# Swapping nanobody residues against a transposon-transfer assisting protein

The target was a transposon-transfer assisting protein from Eubacteriaceae, possibly a single domain of it. The site spanned helices and neighboring loops, mixing hydrophobic side chains with polar and charged ones.

Target sequence: MDLSTEEKQILNTLFKDIKGTTRNEMLCMLYAAKPANDGTVDSQAIIGSINGLILKIFHAEQPEMEAVFAQIPFQFED

Starting nanobody (VHH): QVQLQESGGGLVQAGGSLRLSCAASEHISNIFANGWFRQAPGKEREFVAAINWSGTETYYADSVKGRFTISRDNAKRTQYLQMSSLKPEDTAVYYCAAGILIRGGFRLSYKRYWGQGTQVTVSS

Predicted complex (target, then binder):
């Protein structure tokens, strides 16, 4: 599964403290995490990244999804 | 700054009902992902229920769907979890959560607030 930097940040934020999450539960948490589209570039970018994640998780094979979840939290060079 | 306080936990017989409440100390604007989570002894914290920013969509873990209802009252700064048809496997410490999702430049910033937890025990 190819993930952008922003998609990895979203996964860290939502799931780093949550374990044993099923595909359905990951999708539930992603749907609930979408902010209001207030017309700003920021809100639209976040919504777009969450929608991209939803599609990737919905279509992933089970081993692929489990491998992604096992990597959370993703590490970044800062 | 923002504090969340759960209440309504306790001991109940299987098949019974409880209503959990989560009060916020301040008004939380631009809230993302209001939710309830739970953790049984020796297990990891798991998702239970969530409600979106507008309150128009609710989401449930498969294990509680049809038995639990999440809601909120913005005037009282309180969210609720109505639990019905309780089972022994629902025994856990229940946590409420609320979050604000903020993008700072090229980095996503998310400040999640957790309550301290309320114990729910369901006896058979």
């Amino acid at each position: 599964m190819d993930l952008s930097t922003e998609e990895k940040q979203i996964l860290n934020t939502l799931f780093k403290d949550i374990k044993g999450t099923t595909r359905n539960e990951m999708l539930c948490m992603l749907y609930a995490a979408k902010p209001a589209n207030d017309g700003t570039v920021d809100s639209q970018a976040i919504i777009g990244s969450i929608n991209g994640l939803i599609l990737k998780i919905f279509h992933a094979e089970q081993p692929e999804m489990e491998a992604v979840f096992a990597q959370i939290p993703f590490q970044f060079e800062d | 700054q923002v504090q969340l306080q759960e209440s309504g936990g306790g001991l109940v017989q299987a098949g019974g009902s409880l209503r959990l409440s989560c009060a916020a100390s301040e008004h939380i604007s631009n809230i993302f992902a209001n939710g309830w989570f739970r953790q049984a002894p020796g297990k990891e914290r798991e998702f239970v229920a969530a409600i979106n920013w507008s309150g128009t969509e609710t989401y449930y873990a498969d294990s509680v769907k049809g038995r639990f209802t999440i809601s909120r009252d913005n005037a009282k700064r309180t969210q609720y979890l109505q639990m019905s048809s309780l089972k022994p496997e629902d025994t856990a410490v229940y946590y409420c959560a609320a979050g604000i999702l903020i993008r700072g430049g090229f980095r996503l910033s998310y400040k999640r607030y957790w309550g301290q937890g309320t114990q729910v025990t369901v006896s058979s």

Numbering is sequential along each chain. At the start, nanobody framework residues F37 and F47 lay against target M29, CDR2 covered target C28, Y31, A32, P35 and A36, and CDR3 reached target residues including T13, L14, D42 and I46. Below, residues belong to the nanobody unless labelled as the target's.

All structures were computer models, and all outcomes were predictions from scoring them, not measurements.

## Step 1: A33G and Y110L

A33G with Y110L was predicted to be helpful and became the running best. In CDR1, G33 traded packing against target A33 for a backbone hydrogen bond with target A32, perhaps because glycine allowed a closer approach. In CDR3, the smaller L110 kept target T13 and exchanged target L14 for I10. Either swap could have driven the gain.

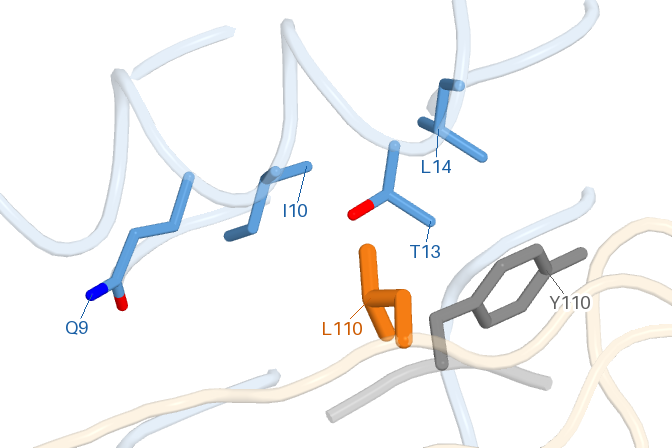
Y110L, with the old side chain gray, the new one orange, and target Q9, I10, T13 and L14 blue. In every panel, a dashed line is a polar contact in that particular model; some don't hold up in repeat predictions, and the text doesn't count them.

## Step 2: F32L, Y59F and L110H

F32L, Y59F and L110H gave a large predicted loss. CDR1's F32 had rested on target A33, which leucine only grazed. F59 kept the tyrosine's partners, while H110 hydrogen-bonded to target T13 but left target I10. Reduced hydrophobic packing may have outweighed the new bond.

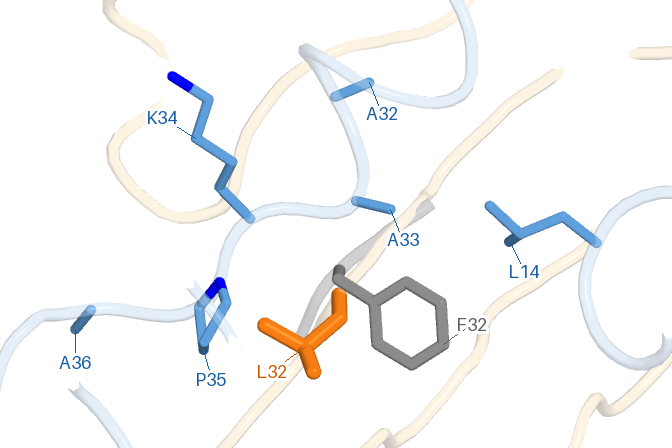
F32L beside target A32, A33, K34 and P35.

## Step 3: I51L, Y59I and L108K

The I51L, Y59I and L108K variant was far inferior by the score. It could not be placed reliably, so its contacts were unknown. Plausible costs were removing CDR2's Y59 ring from target C28, Y31 and A32, and putting a charge where L108 had met hydrophobic target I46.

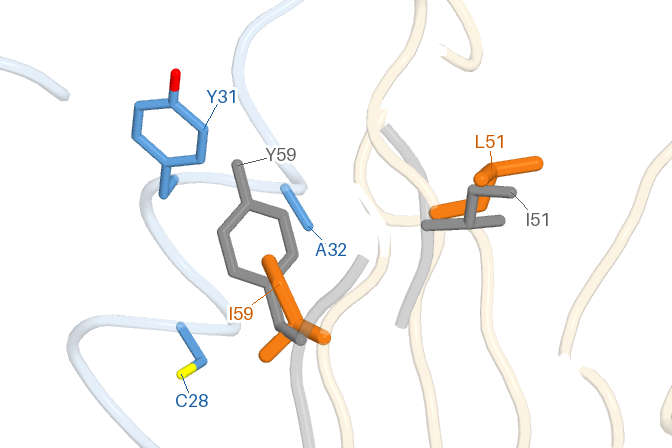
Y59I and I51L with target C28, Y31 and A32.

## Step 4: F32L, R103V and R107K

With F32L, R103V and R107K, the nanobody was expected to be a weaker binder. In CDR3, valine still touched target D42 but could not reproduce arginine's salt bridge, a possible cause. L32 lay against target A33 and P35, and position 107 had no stable partner either way.

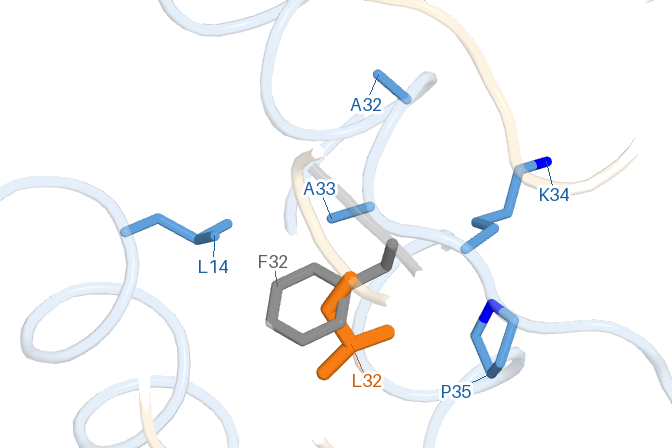
F32L near target A33, K34 and P35.

## Step 5: N30D, L101P and R103L

N30D, L101P and R103L were predicted to be harmful together. Position 30 lost its faint contact with target D38, 101 left target P35 and I46, and 103 left target D42. A new backbone hydrogen bond from I31 to target A36 apparently did not compensate for the lost CDR3 contacts.

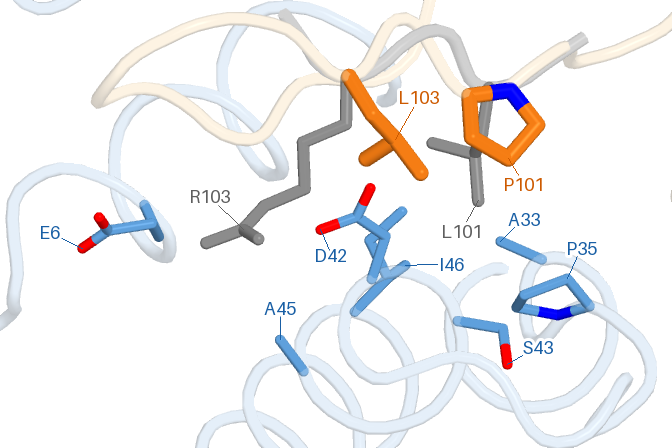
R103L and L101P with target P35, D42 and I46.

## Step 6: R107Y and L108T

R107Y plus L108T was predicted to be harmless, leaving the running best unchanged. Threonine, which has both a methyl and a hydroxyl, kept leucine's contact with target I46 and added a hydrogen bond to target D42. Neither residue at 107 engaged the target steadily.

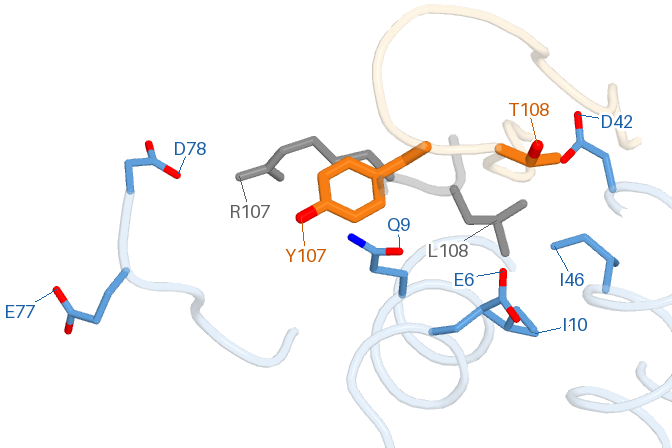
L108T and R107Y near target Q9, D42 and I46.

## Step 7: E57K, R103H and L108T

E57K, R103H and L108T scored about level with the running best and were not kept. Histidine replaced the salt bridge to target D42 with a hydrogen bond. This time T108 left target I46, while framework W114 picked up target I18, so the changes may have cancelled. CDR2 position 57 remained without a steady partner.

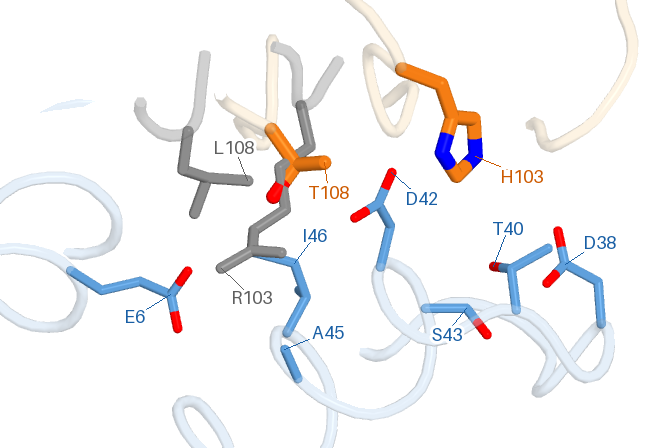
L108T and R103H around target E6, D42 and I46.

## Step 8: F32L, W53I and L110I

F32L, W53I and L110I were expected to make a much weaker binder. CDR2's W53 had covered target P35 and A36, whereas isoleucine merely brushed target A32 and K34. Aromatic rings stack well on proline, so losing tryptophan probably mattered, even though L32 reached target P35. I110 also let go of target I10.

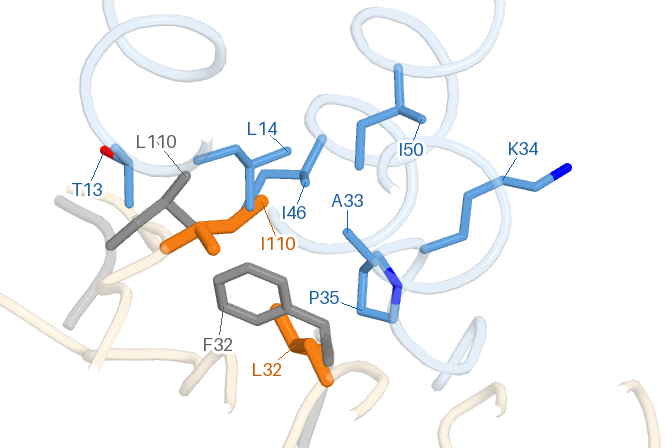
L110I and F32L with target T13, A33 and P35.

## Step 9: N52W, R107S and R112Y

A large predicted loss followed N52W, R107S and R112Y. The nanobody settled in a different orientation, with W52 on target V41 and A45, S107 on target A33, and Y112 on target D42. CDR3's R112 had packed against target L14 and hydrogen-bonded to its backbone. Losing that anchor, or adding bulk near target A32, may have caused the move.

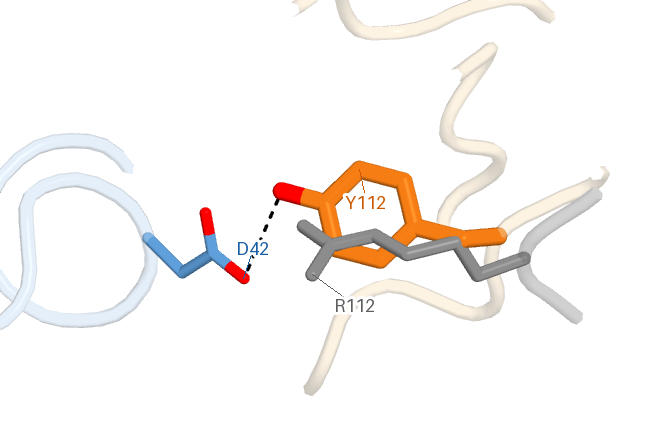
R112Y and target D42, with the old binder laid onto the new pose.

## Step 10: F32N, L108A and L110T

F32N, L108A and L110T were predicted to be very harmful. No trustworthy arrangement emerged. The replaced side chains had covered target A33, I46, I10 and T13, so smaller or more polar ones probably offered too little hydrophobic surface.

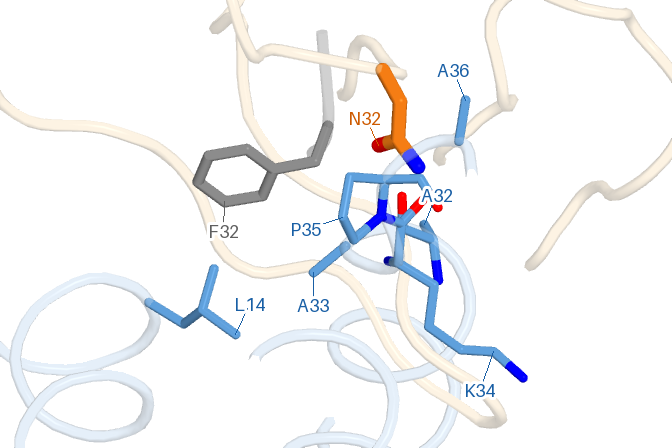
F32N near target A33 and P35, with the variant laid onto the earlier design's pose.

## Step 11: N30D, I51F and R112Q

The N30D, I51F and R112Q design scored far below the running best. The shorter, neutral Q112 lost both the packing and the hydrogen bond with target L14, the likeliest cause. D30 gave up only a faint contact with target D38, and F51 skimmed target A32 as isoleucine had.

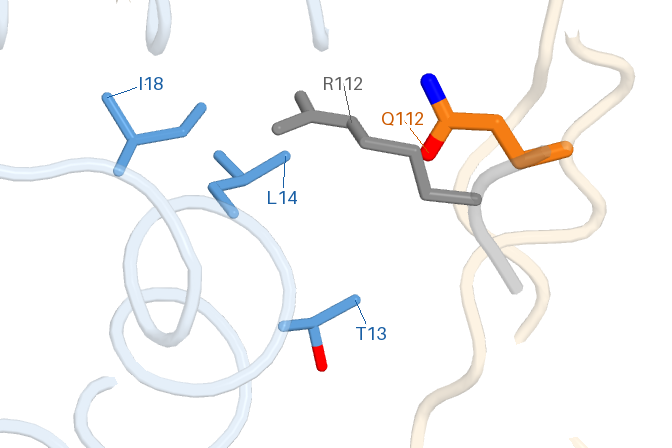
R112Q beside target T13, L14 and I18.

## Step 12: F32L and R107D

Pairing F32L with R107D brought a predicted loss. L32 met target P35 instead of A33, and the previously free position 107 now grazed target Q9. Losing the ring or bringing negative charge toward an acidic target could have been responsible, but the contacts did not settle which.

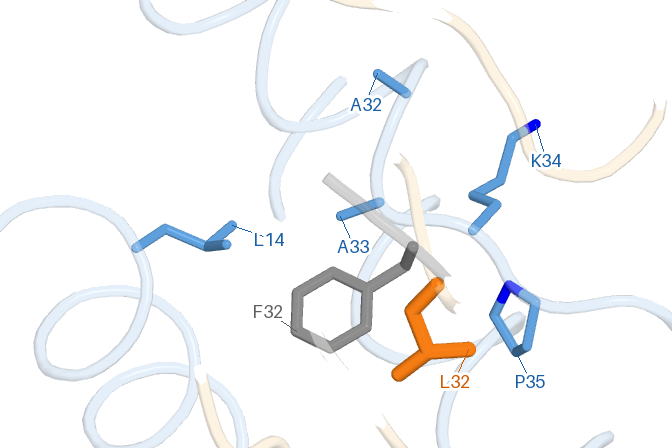
F32L with target A32, A33 and P35.

## Step 13: I51L, G99I and R103H

I51L, G99I and R103H were expected to give a stronger binder, and all three joined the running best. In CDR3, I99 reached target A33, where glycine had offered no side chain. H103 packed against target D42 with a hydrogen bond replacing the salt bridge, and L51 stayed marginal at target A32. Framework R45 also gained target I18, and D62 a backbone hydrogen bond with target E25, despite their like charges. Filling space at 99 was a plausible explanation, though no variant isolated it.

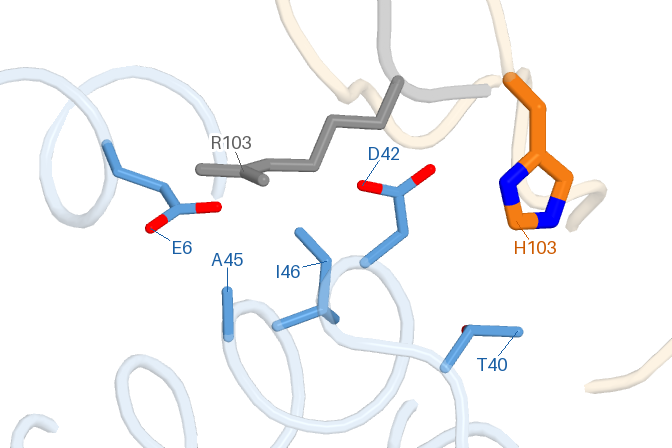
R103H near target T40, D42 and I46.

## Step 14: L51V and L110F

L51V with L110F was far inferior to the new running best by the score. Phenylalanine touched target T13 and I46 but lost leucine's packing with target I10 and the backbone hydrogen bond with target T13. L108 also left target D42. Since contacts at 51 hardly changed, the ring may have fitted poorly and displaced CDR3.

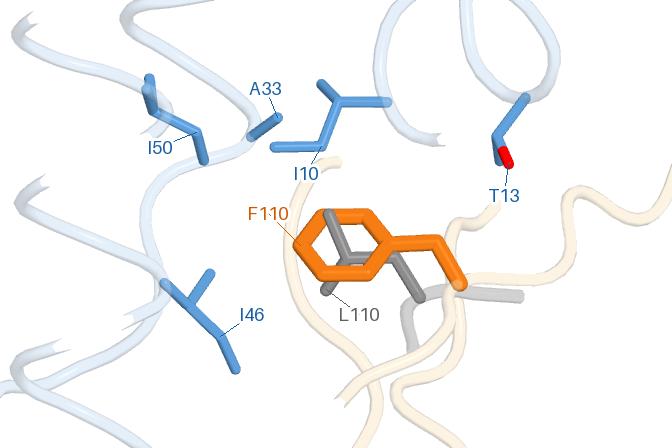
L110F among target I10, T13 and I46.

## Step 15: A50F, L101Y and R107K

A50F, L101Y and R107K produced a large predicted loss, and the modelled placement was too uncertain to interpret. L101 had nestled among target P35, S43 and I46, and CDR2's A50 had sat near target A32. Either spot may have lacked room for a ring, while R107K was a conservative swap at the rim.

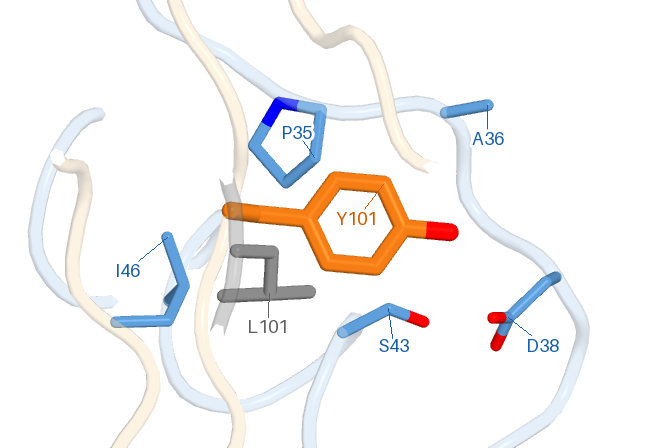
L101Y near target P35, S43 and I46, with the variant laid onto the earlier design's pose.

## Step 16: N52V and R112M

The N52V and R112M variant was expected to be a much weaker binder. Methionine packed against target L14 and M29, but its side chain could not donate arginine's hydrogen bond, suggesting that packing alone was insufficient. V52 stayed peripheral, while framework R45 and D62 lost their backbone hydrogen bonds with target K19 and E25.

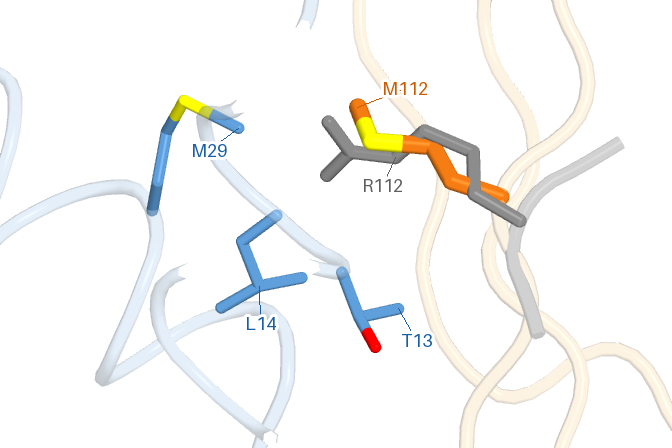
R112M with target T13, L14 and M29.

## Step 17: E57K, R107Y and L108A

E57K, R107Y and L108A gave a predicted gain and were carried forward. Alanine kept leucine's contacts with target D42 and I46, so bulk at 108 seemed unnecessary. Y107 only brushed target Q9, and K57 had no stable partner. Lysine might have suited the acidic target better than glutamate, but the contacts did not explain the gain.

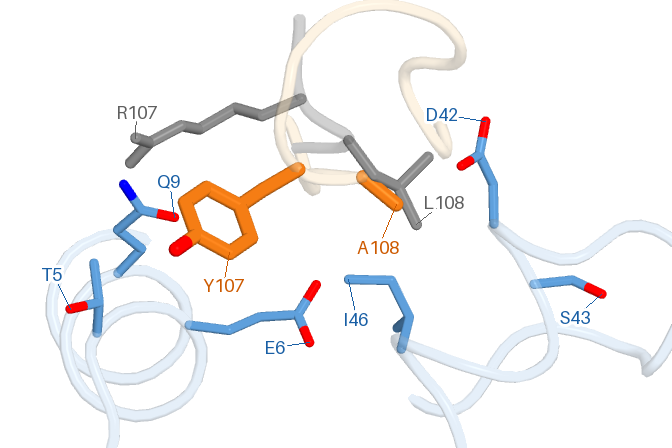
L108A and R107Y beside target Q9, D42 and I46.

## Step 18: G104E, K111M and R112I

G104E, K111M and R112I were predicted to be very harmful and were discarded. I112 touched target T13 but gave up the hold on target L14, while M111 grazed target T13 as lysine had. Position 104 lost its slight contact with target D42, possibly through charge repulsion. Framework E46 also lost its salt bridge with target K19, and A108 left target I46.

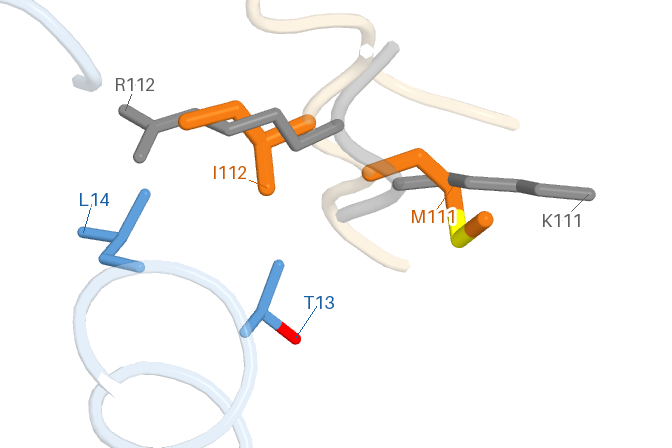
R112I and K111M near target T13 and L14.

## The overall best design

The step 17 design was the overall best, far superior to the start by the score and with a confidently predicted interface. It carried A33G, I51L, E57K, G99I, R103H, R107Y, L108A and Y110L.

Final sequence: QVQLQESGGGLVQAGGSLRLSCAASEHISNIFGNGWFRQAPGKEREFVAALNWSGTKTYYADSVKGRFTISRDNAKRTQYLQMSSLKPEDTAVYYCAAIILIHGGFYASLKRYWGQGTQVTVSS

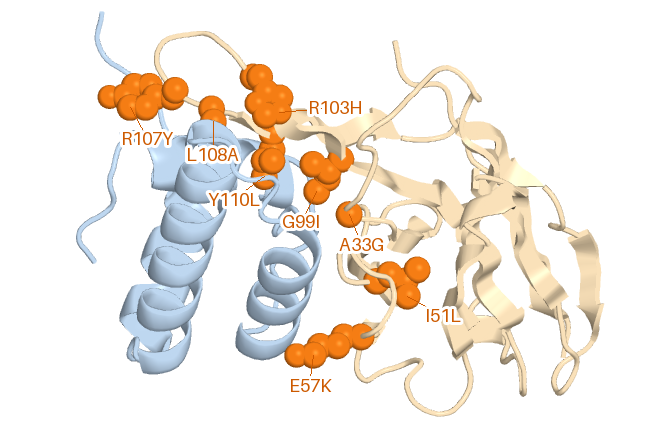
The whole final complex, with the target pale blue, the binder pale orange and side chains that differ from the start as orange spheres.

## What this target wants from a binder

Because swaps always came in groups, these preferences are inferences. The predictions favor aromatic F32, W53 and Y59 along the target stretch from C28 to A36, with glycine at 33 and a hydrophobic residue at 99. Framework F37, F47, W114 and residues 44 to 46 covered target I18, K19 and the helix around M29, although none was varied.

In CDR3, the predictions favor leucine at 101 and 110 against target I46, a hydrogen-bond donor such as histidine at 103 for target D42, and arginine at 112 to reach the backbone of target L14. Position 108 can be small, and 57 and 107 appear more tolerant.

They argue against stripping the aromatic rings, replacing R112, putting purely aliphatic side chains at 103, or giving 101 and 110 bulky rings or polar groups.